Design review of a minibinder against a Ktedonobacter response regulator receiver protein

The target was a response regulator receiver protein from Ktedonobacter.

Target sequence: MPKRVLVVEDEADIQTAVRTLLENSDYEVTSAENGLVALELLEQGLQPDILLLDLMTPSMSGYSLLYELHRRGISNTFSTIVMSGDVLTKQQIDLFGIKGFISKPFDIDELQAMIASV

Starting binder sequence: NASSRSRRGYDHVEMMRGLGLIIVVLRDANGEKTKFKIPAEESDLSDPEVRAAYDRLRAAVERADADPANDALRQEVIDAARELERLVKELQGQ

Structure prediction before any mutation:
Amino acid sequence: MPKRVLVVEDEADIQTAVRTLLENSDYEVTSAENGLVALELLEQGLQPDILLLDLMTPSMSGYSLLYELHRRGISNTFSTIVMSGDVLTKQQIDLFGIKGFISKPFDIDELQAMIASV
Amino acid sequence: NASSRSRRGYDHVEMMRGLGLIIVVLRDANGEKTKFKIPAEESDLSDPEVRAAYDRLRAAVERADADPANDALRQEVIDAARELERLVKELQGQ
Repeated sequence: MPKRVLVVEDEADIQTAVRTLLENSDYEVTSAENGLVALELLEQGLQPDILLLDLMTPSMSGYSLLYELHRRGISNTFSTIVMSGDVLTKQQIDLFGIKGFISKPFDIDELQAMIASV
Repeated sequence: NASSRSRRGYDHVEMMRGLGLIIVVLRDANGEKTKFKIPAEESDLSDPEVRAAYDRLRAAVERADADPANDALRQEVIDAARELERLVKELQGQ
């Protein structure tokens, strides 16, 4: 069964490039433009294996999504990879179940390698 | 530092390279977006002048990301992105 990736990215061209890479690598991809849409998808029964999350989305920040997932007790039901220039504390990494980081600016190959490693 | 980032308006810059594209996105304090979508293959980046412009753009993005409210640094990203776009078009015969 192909692994499922939920991509949270508000920039359409970056979202499309990420989806293209992952689908060419046999992942099943669902995209959300922000944390609110992502949360709605999860509430509707989406069960991703991997959450790829841009922390700096305008409507619902990635931080708000991470806190809400933690509050609901589901942070560890999937592997979360964060796309961010920010440094998270060890406590935040443990709290949210963060498995990996992609810094920006990034090459698409760095993303591919990180997703394969989780 | 995380609290200062969460209190900034919409200022940020991001850049991705891959799949024959270089994408640069800037948002200003009002959330207004400026975007560059530069079609550039790996072979284009073998040209020394294009490579130098790409490296300057990447460095400008890193500086702007580290100081997102700095208008001069955001302008440096814009100028570097325009220069790279110009050089790539020249190389491709456009």

All structures and binding outcomes here are computed predictions, and none was measured in an assay.

Trial 1 made the binder replacements Arg17→Phe, Ile23→Leu and Arg27→Tyr. Against the parent sequence, the variant lost on predicted affinity. Phe17 kept its backbone hydrogen bonds to target Phe106 and Ile108 but gave up the salt bridge to Asp107, and Tyr27 could not replace the one to target Asp10. Leu23 packed as isoleucine had. Removing positive charges from an acidic surface was a plausible cause, though no replacement was tested alone.

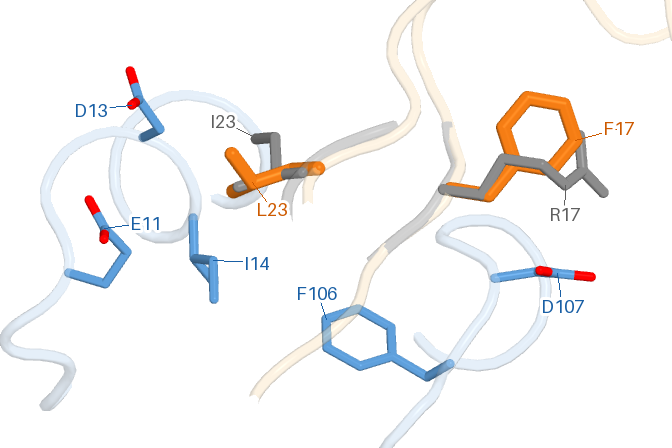
Arg17→Phe and Ile23→Leu near target Asp13, Ile14, Phe106 and Asp107, with old side chains gray, new ones orange and target residues blue. Here and below, any dashes link polar atoms that lie close in one sampled model; the description keeps to bonds found in a majority of the models.

Trial 2 combined Asp11→His in a loop with Ser46→Arg and Gln92→Arg in helices. Under these replacements, the modelled interface became neither stronger nor weaker. None of these positions held a steady contact with the target before or after, and the parent sequence was kept.

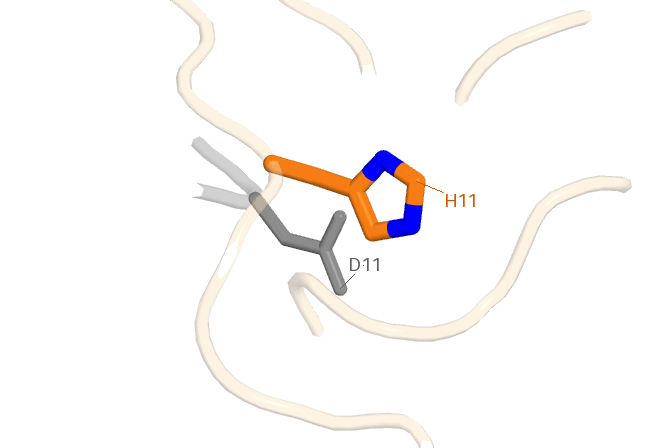
Asp11→His, with no target residue close enough to be drawn.

Trial 3 introduced Glu14→Leu and Met16→Ile in the first strand and Lys35→Arg in the third. Binding was expected to fall far below that of the parent sequence. Leu14 lost the salt bridge to target Lys104, and Ile16 exchanged target Ala17 for Ile14 and Ile108 while staying against Phe106. Arg35 preserved the salt bridges to target Glu11 and Asp13. The binder shifted and lost packing elsewhere, suggesting that the branched side chains fitted the first strand poorly.

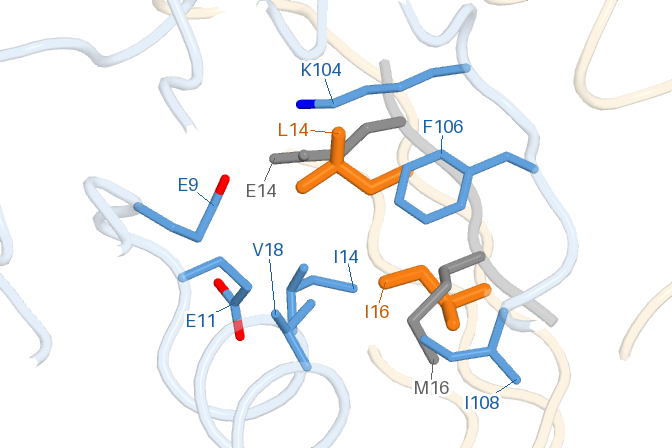
Glu14→Leu and Met16→Ile among target Ile14, Lys104, Phe106 and Ile108.

Trial 4 tested Met15→Gly, Leu19→Tyr and Lys35→Leu. By the model's reckoning, this was a weaker binder than the parent sequence. Gly15 had no side chain to lay against target Pro105. Tyr19 gained a hydrogen bond to the backbone of target Leu21 but left Ala17 and Ile108, while Leu35 forfeited the salt bridges to target Glu11 and Asp13. Any of these losses could have contributed.

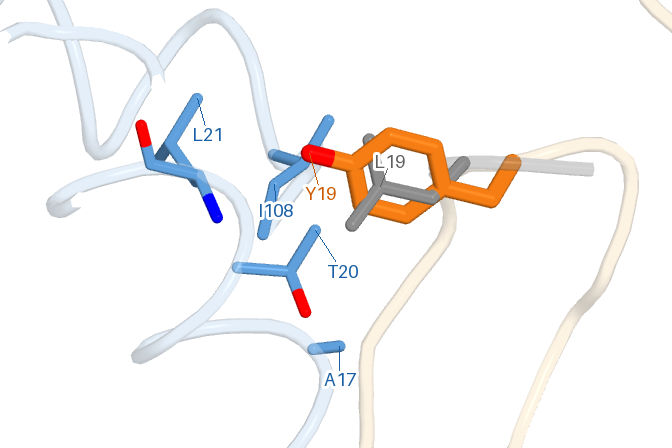
Leu19→Tyr beside target Ala17, Thr20, Leu21 and Ile108.

Trial 5 made the single replacement Ile23→Thr in the second strand. It lost to the parent sequence on predicted affinity. Isoleucine had packed against target Asp13 and Ile14, whereas the smaller, more polar threonine only grazed them. The site appeared to need a hydrophobic side chain with enough reach.

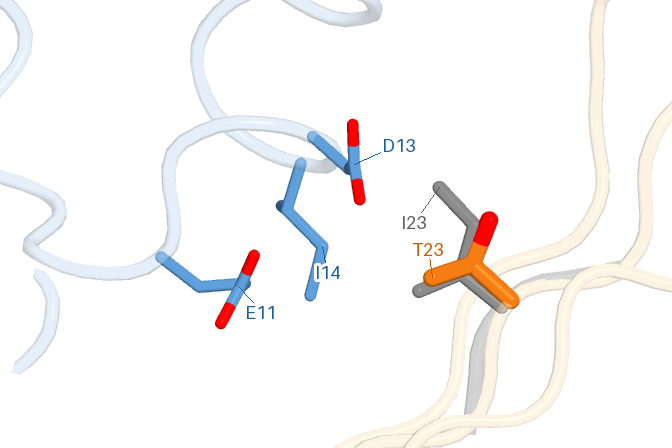
Ile23→Thr opposite target Glu11, Asp13 and Ile14.

Trial 6 combined Met15→Trp, Lys37→Thr and Glu62→Phe. The predicted interface became much weaker. Met15 and Glu62 had both rested on target Pro105, and Lys37 had paired with target Asp13. The variant could not be placed reliably on the target, so crowding around the proline and loss of the charge pair remained only possible explanations.

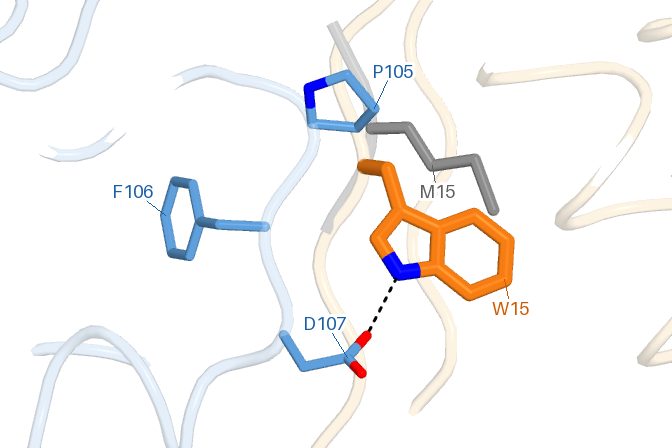
Met15→Trp near target Pro105, Phe106 and Asp107.

Trial 7 tried Arg17→Lys. Binding was expected to stay level with the parent sequence, which was retained. Lysine kept both the backbone hydrogen bonds to target Phe106 and Ile108 and the salt bridge to Asp107, so either positive side chain seemed to serve.

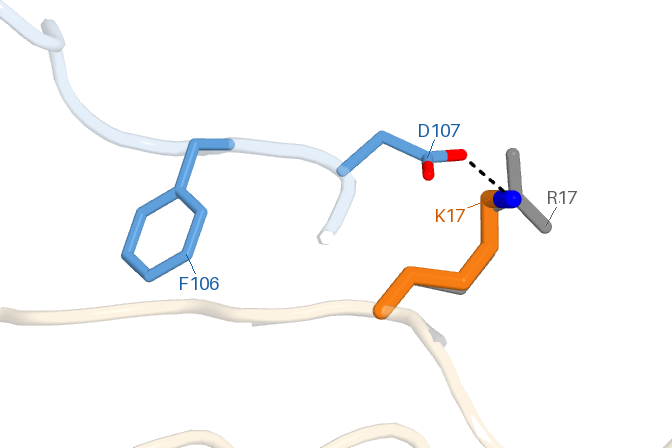
Arg17→Lys beside target Phe106 and Asp107.

Trial 8 placed Arg58→Trp in the binder's second helix. By the model's reckoning, the variant was a stronger binder and became the parent sequence. Arginine had packed only on target Pro105, while tryptophan covered Phe106 as well. A broad aromatic face suits proline and phenylalanine rings, and the added nonpolar contact probably explained the gain.

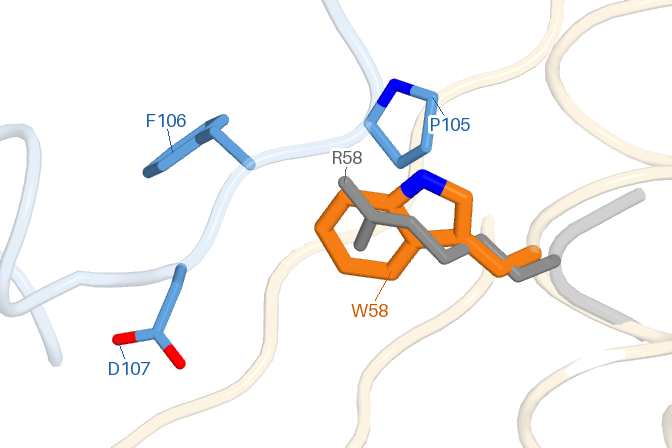
Arg58→Trp against target Pro105, Phe106 and Asp107.

Trial 9 tested Glu14→Ser. Against the parent sequence, now carrying Trp58, it tied on predicted affinity and was not adopted. Glutamate had formed a salt bridge with target Lys104 and packed on Ile14, but also sat near the like charges of target Glu9, Asp10 and Asp54. Serine merely packed on Lys104. The lost contacts and the relieved repulsion may have cancelled.

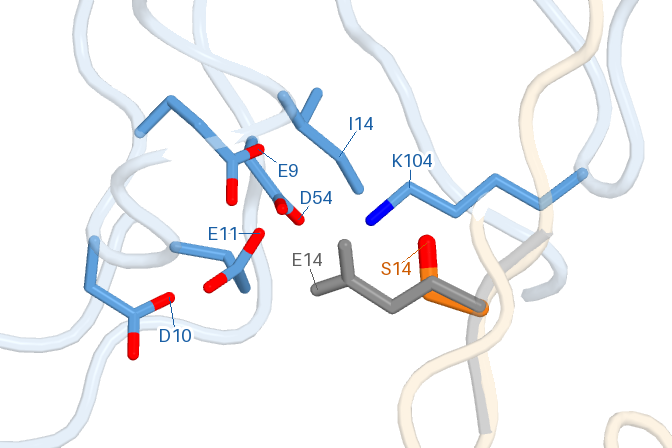
Glu14→Ser among target Glu9, Asp10, Ile14, Asp54 and Lys104.

Trial 10 tried Trp58→Phe. Under this replacement, the modelled interface became weaker. The smaller ring still lay on target Pro105 but no longer reached Phe106. Like arginine before it, phenylalanine covered only part of the patch, suggesting that tryptophan's breadth mattered beyond its being aromatic.

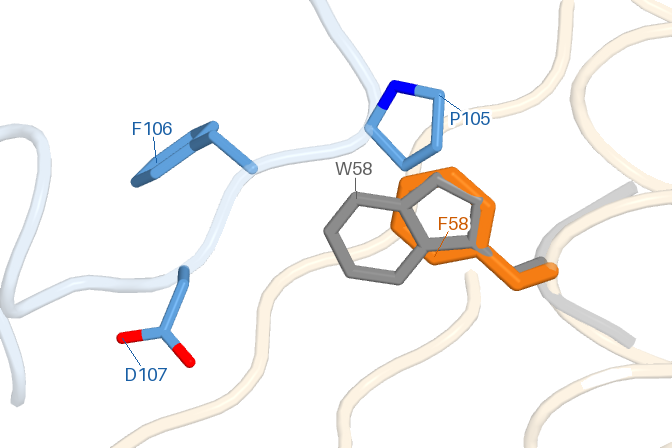
Trp58→Phe near target Pro105, Phe106 and Asp107.

Trial 11 made the replacement Met15→Phe. Binding was expected to decrease sharply relative to the parent sequence. Phenylalanine still packed on target Pro105, but the backbone hydrogen bond to Phe106 disappeared, as did the salt bridge from binder Glu14 to target Lys104. A rigid ring probably pushed the strand away where flexible methionine had fitted, which could also have happened with tryptophan in trial 6.

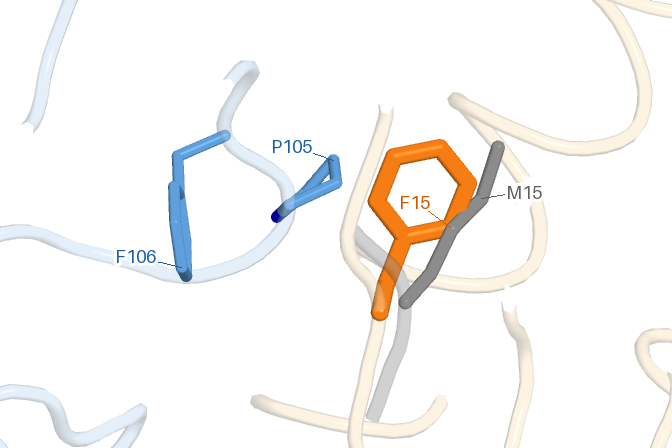
Met15→Phe beside target Pro105 and Phe106.

Trial 12 combined Glu14→Leu and Met16→Ile with the reversal Trp58→Arg. By the model's reckoning, it bound far more weakly than the parent sequence. Leu14 again lacked the salt bridge to target Lys104, and Ile16 lost target Ala17. Arg58 gained polar contacts with target Pro105 and Asp107 but left Phe106. Since this variant and that of trial 3 both fared badly, suspicion fell on their shared Leu14 and Ile16, without separating the two.

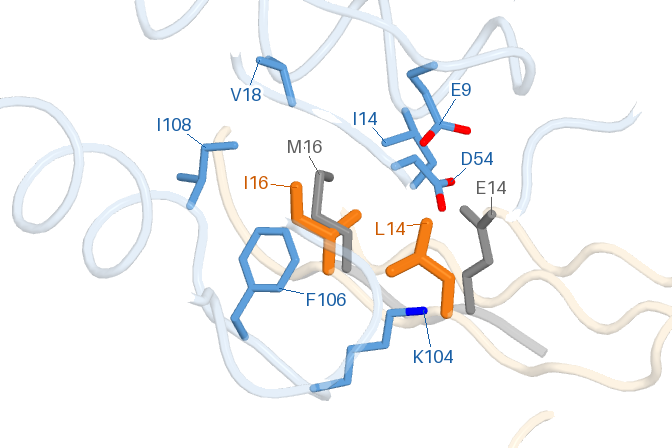
Glu14→Leu and Met16→Ile near target Glu9, Ile14, Lys104, Phe106 and Ile108.

Trial 13 tested Glu14→Tyr. The variant lost to the parent sequence on predicted affinity. Tyrosine kept the packing on target Ile14 and Lys104 and added a hydrogen bond to Glu9, but gave up the salt bridge. Serine had given it up without penalty, so burying a bulky ring among charged groups was the likelier problem, although the contacts alone did not show this.

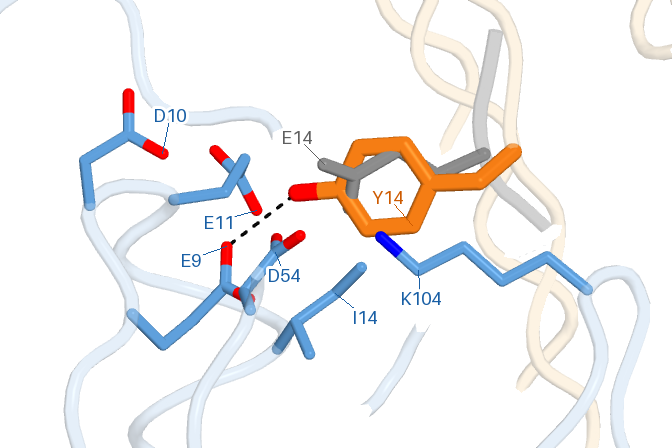
Glu14→Tyr among target Glu9, Asp10, Ile14, Asp54 and Lys104.

Trial 14 brought Glu14→Ser together with Leu57→Ala and Asp65→Leu in the second helix. The predicted interface became stronger, and all three replacements entered the parent sequence. The binder shifted, and Ser14 now formed a hydrogen bond with target Lys104. Leu65 packed on target Gly85 and Lys104, which aspartate had only brushed, while position 57 made no steady contact in either form. Ser14 alone had tied, so the new leucine packing was a plausible contributor, but its effect was not isolated.

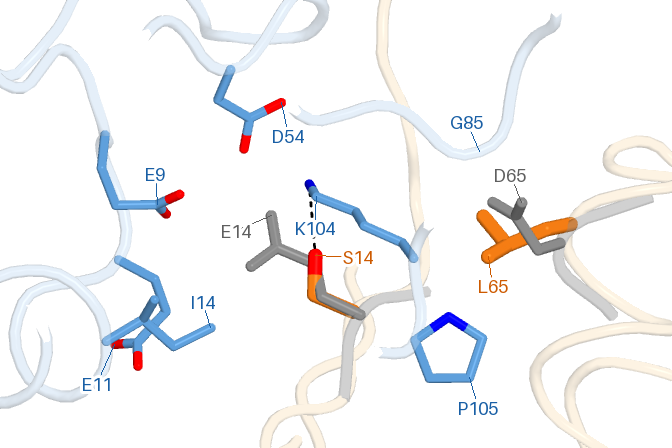
Glu14→Ser and Asp65→Leu near target Glu9, Ile14, Gly85, Lys104 and Pro105.

Trial 15 tried Ser4→Asn in the loop at the binder's N terminus. Binding was expected to stay level, and the parent sequence stood. Serine had only skimmed target Asp86 and asparagine made no lasting contact, so little seemed to depend on this position.

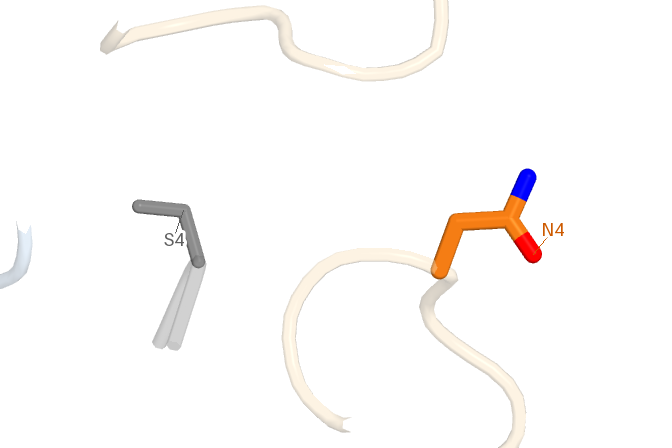
Ser4→Asn, with the old binder laid onto the new pose and no target residue close enough to be drawn.

Trial 16 combined Ser14→Ala, Arg27→Asp and Lys33→Asn. By the model's reckoning, the variant was a much weaker binder than the parent sequence. Ala14 could not keep the side-chain hydrogen bond to target Lys104, the salt bridges from positions 27 and 33 to target Asp10 and Glu11 vanished, and the binder shifted. Trading positive residues for a negative and a neutral one opposite an acidic loop probably hurt, though alanine's share was unknown.

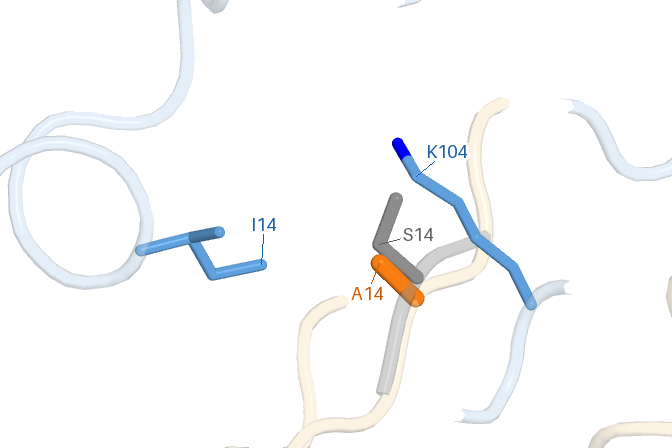
Ser14→Ala beside target Ile14 and Lys104.

Trial 17 introduced Asp11→Tyr, Met16→Arg and Arg17→Lys. Against the parent sequence, it lost heavily on predicted affinity. Tyr11 gave up a salt bridge that Asp11 had by then formed with target Lys104. Arg16 withdrew from the hydrophobic patch of target Ile14, Ala17, Phe106 and Ile108, and in the shifted pose Lys17 lost its backbone hydrogen bonds and salt bridge. Lys17 had been tolerated alone, making a charge at the nonpolar position 16 the leading suspect, with Tyr11 not excluded.

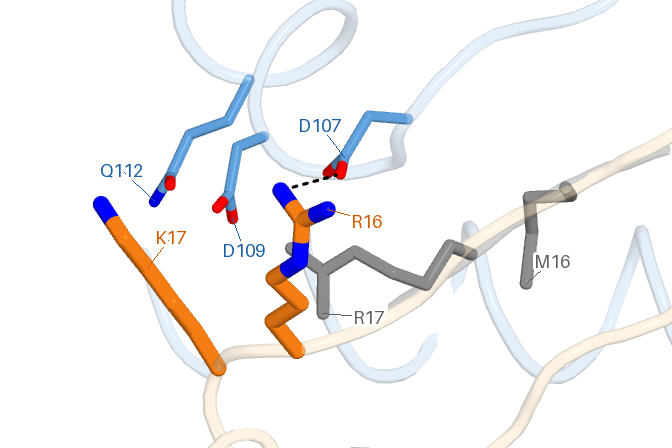
Met16→Arg and Arg17→Lys near target Asp107, Asp109 and Gln112, with the old binder laid onto the new pose.

Trial 18 tested Glu62→Lys. The modelled interface became neither stronger nor weaker, and Glu62 was kept. Both residues packed on target Pro105, suggesting that the contact relied on the side chain's carbon stem more than its charge.

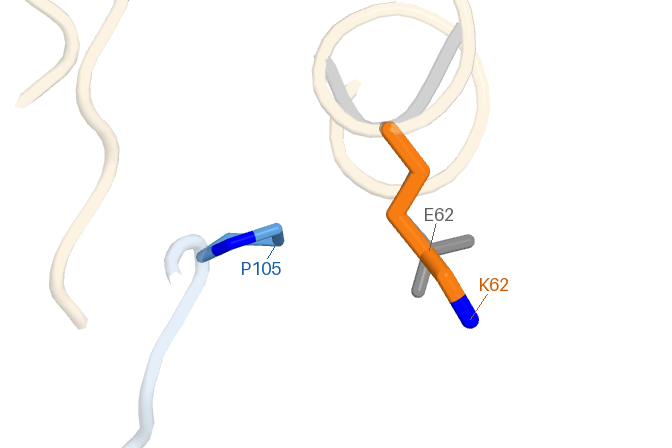
Glu62→Lys against target Pro105.

The best design overall came from trial 14, carrying Glu14→Ser, Leu57→Ala, Arg58→Trp and Asp65→Leu. It was predicted to bind far better than the starting design, with a confidently modelled interface.

Final binder sequence: NASSRSRRGYDHVSMMRGLGLIIVVLRDANGEKTKFKIPAEESDLSDPEVRAAYDRAWAAVERALADPANDALRQEVIDAARELERLVKELQGQ

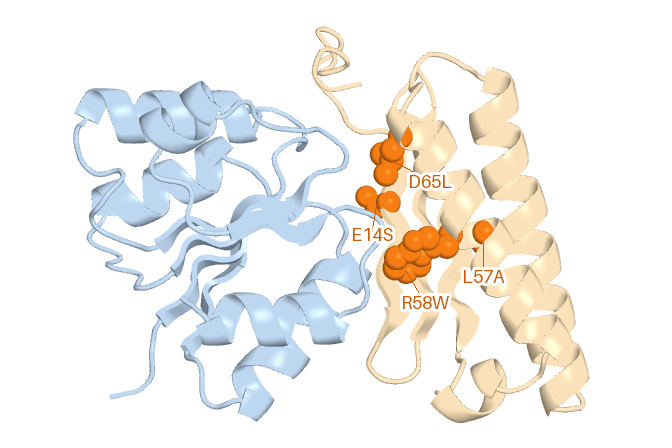
The whole final complex, with the target pale blue, the binder pale orange and side chains that differ from the start as orange spheres.

Taken together, the predictions favored a binder strand whose backbone at positions 15 and 17 paired with target Phe106 and Ile108. They favored flexible methionines at 15 and 16, and arginine or lysine at 17 facing target Asp107. Around these, the preferred binder had nonpolar side chains: Leu19 and Ile23 on the target helix spanning Asp13 to Leu21, a broad Trp58 across target Pro105 and Phe106, and probably Leu65 at target Gly85 and Lys104. Target Lys104 was also met by binder Asp11 and a small polar Ser14. The acidic target residues Asp10, Glu11 and Asp13 appeared to want the positive charges at binder positions 27, 33, 35 and 37, although these were only ever changed in combinations.

The predictions argued against aromatic rings at binder positions 14 and 15, threonine at 23 and a smaller ring at 58. Less directly, they disfavored Leu14 paired with Ile16, a charge at 16, and stripping positive residues from the face opposite the target's acidic patch.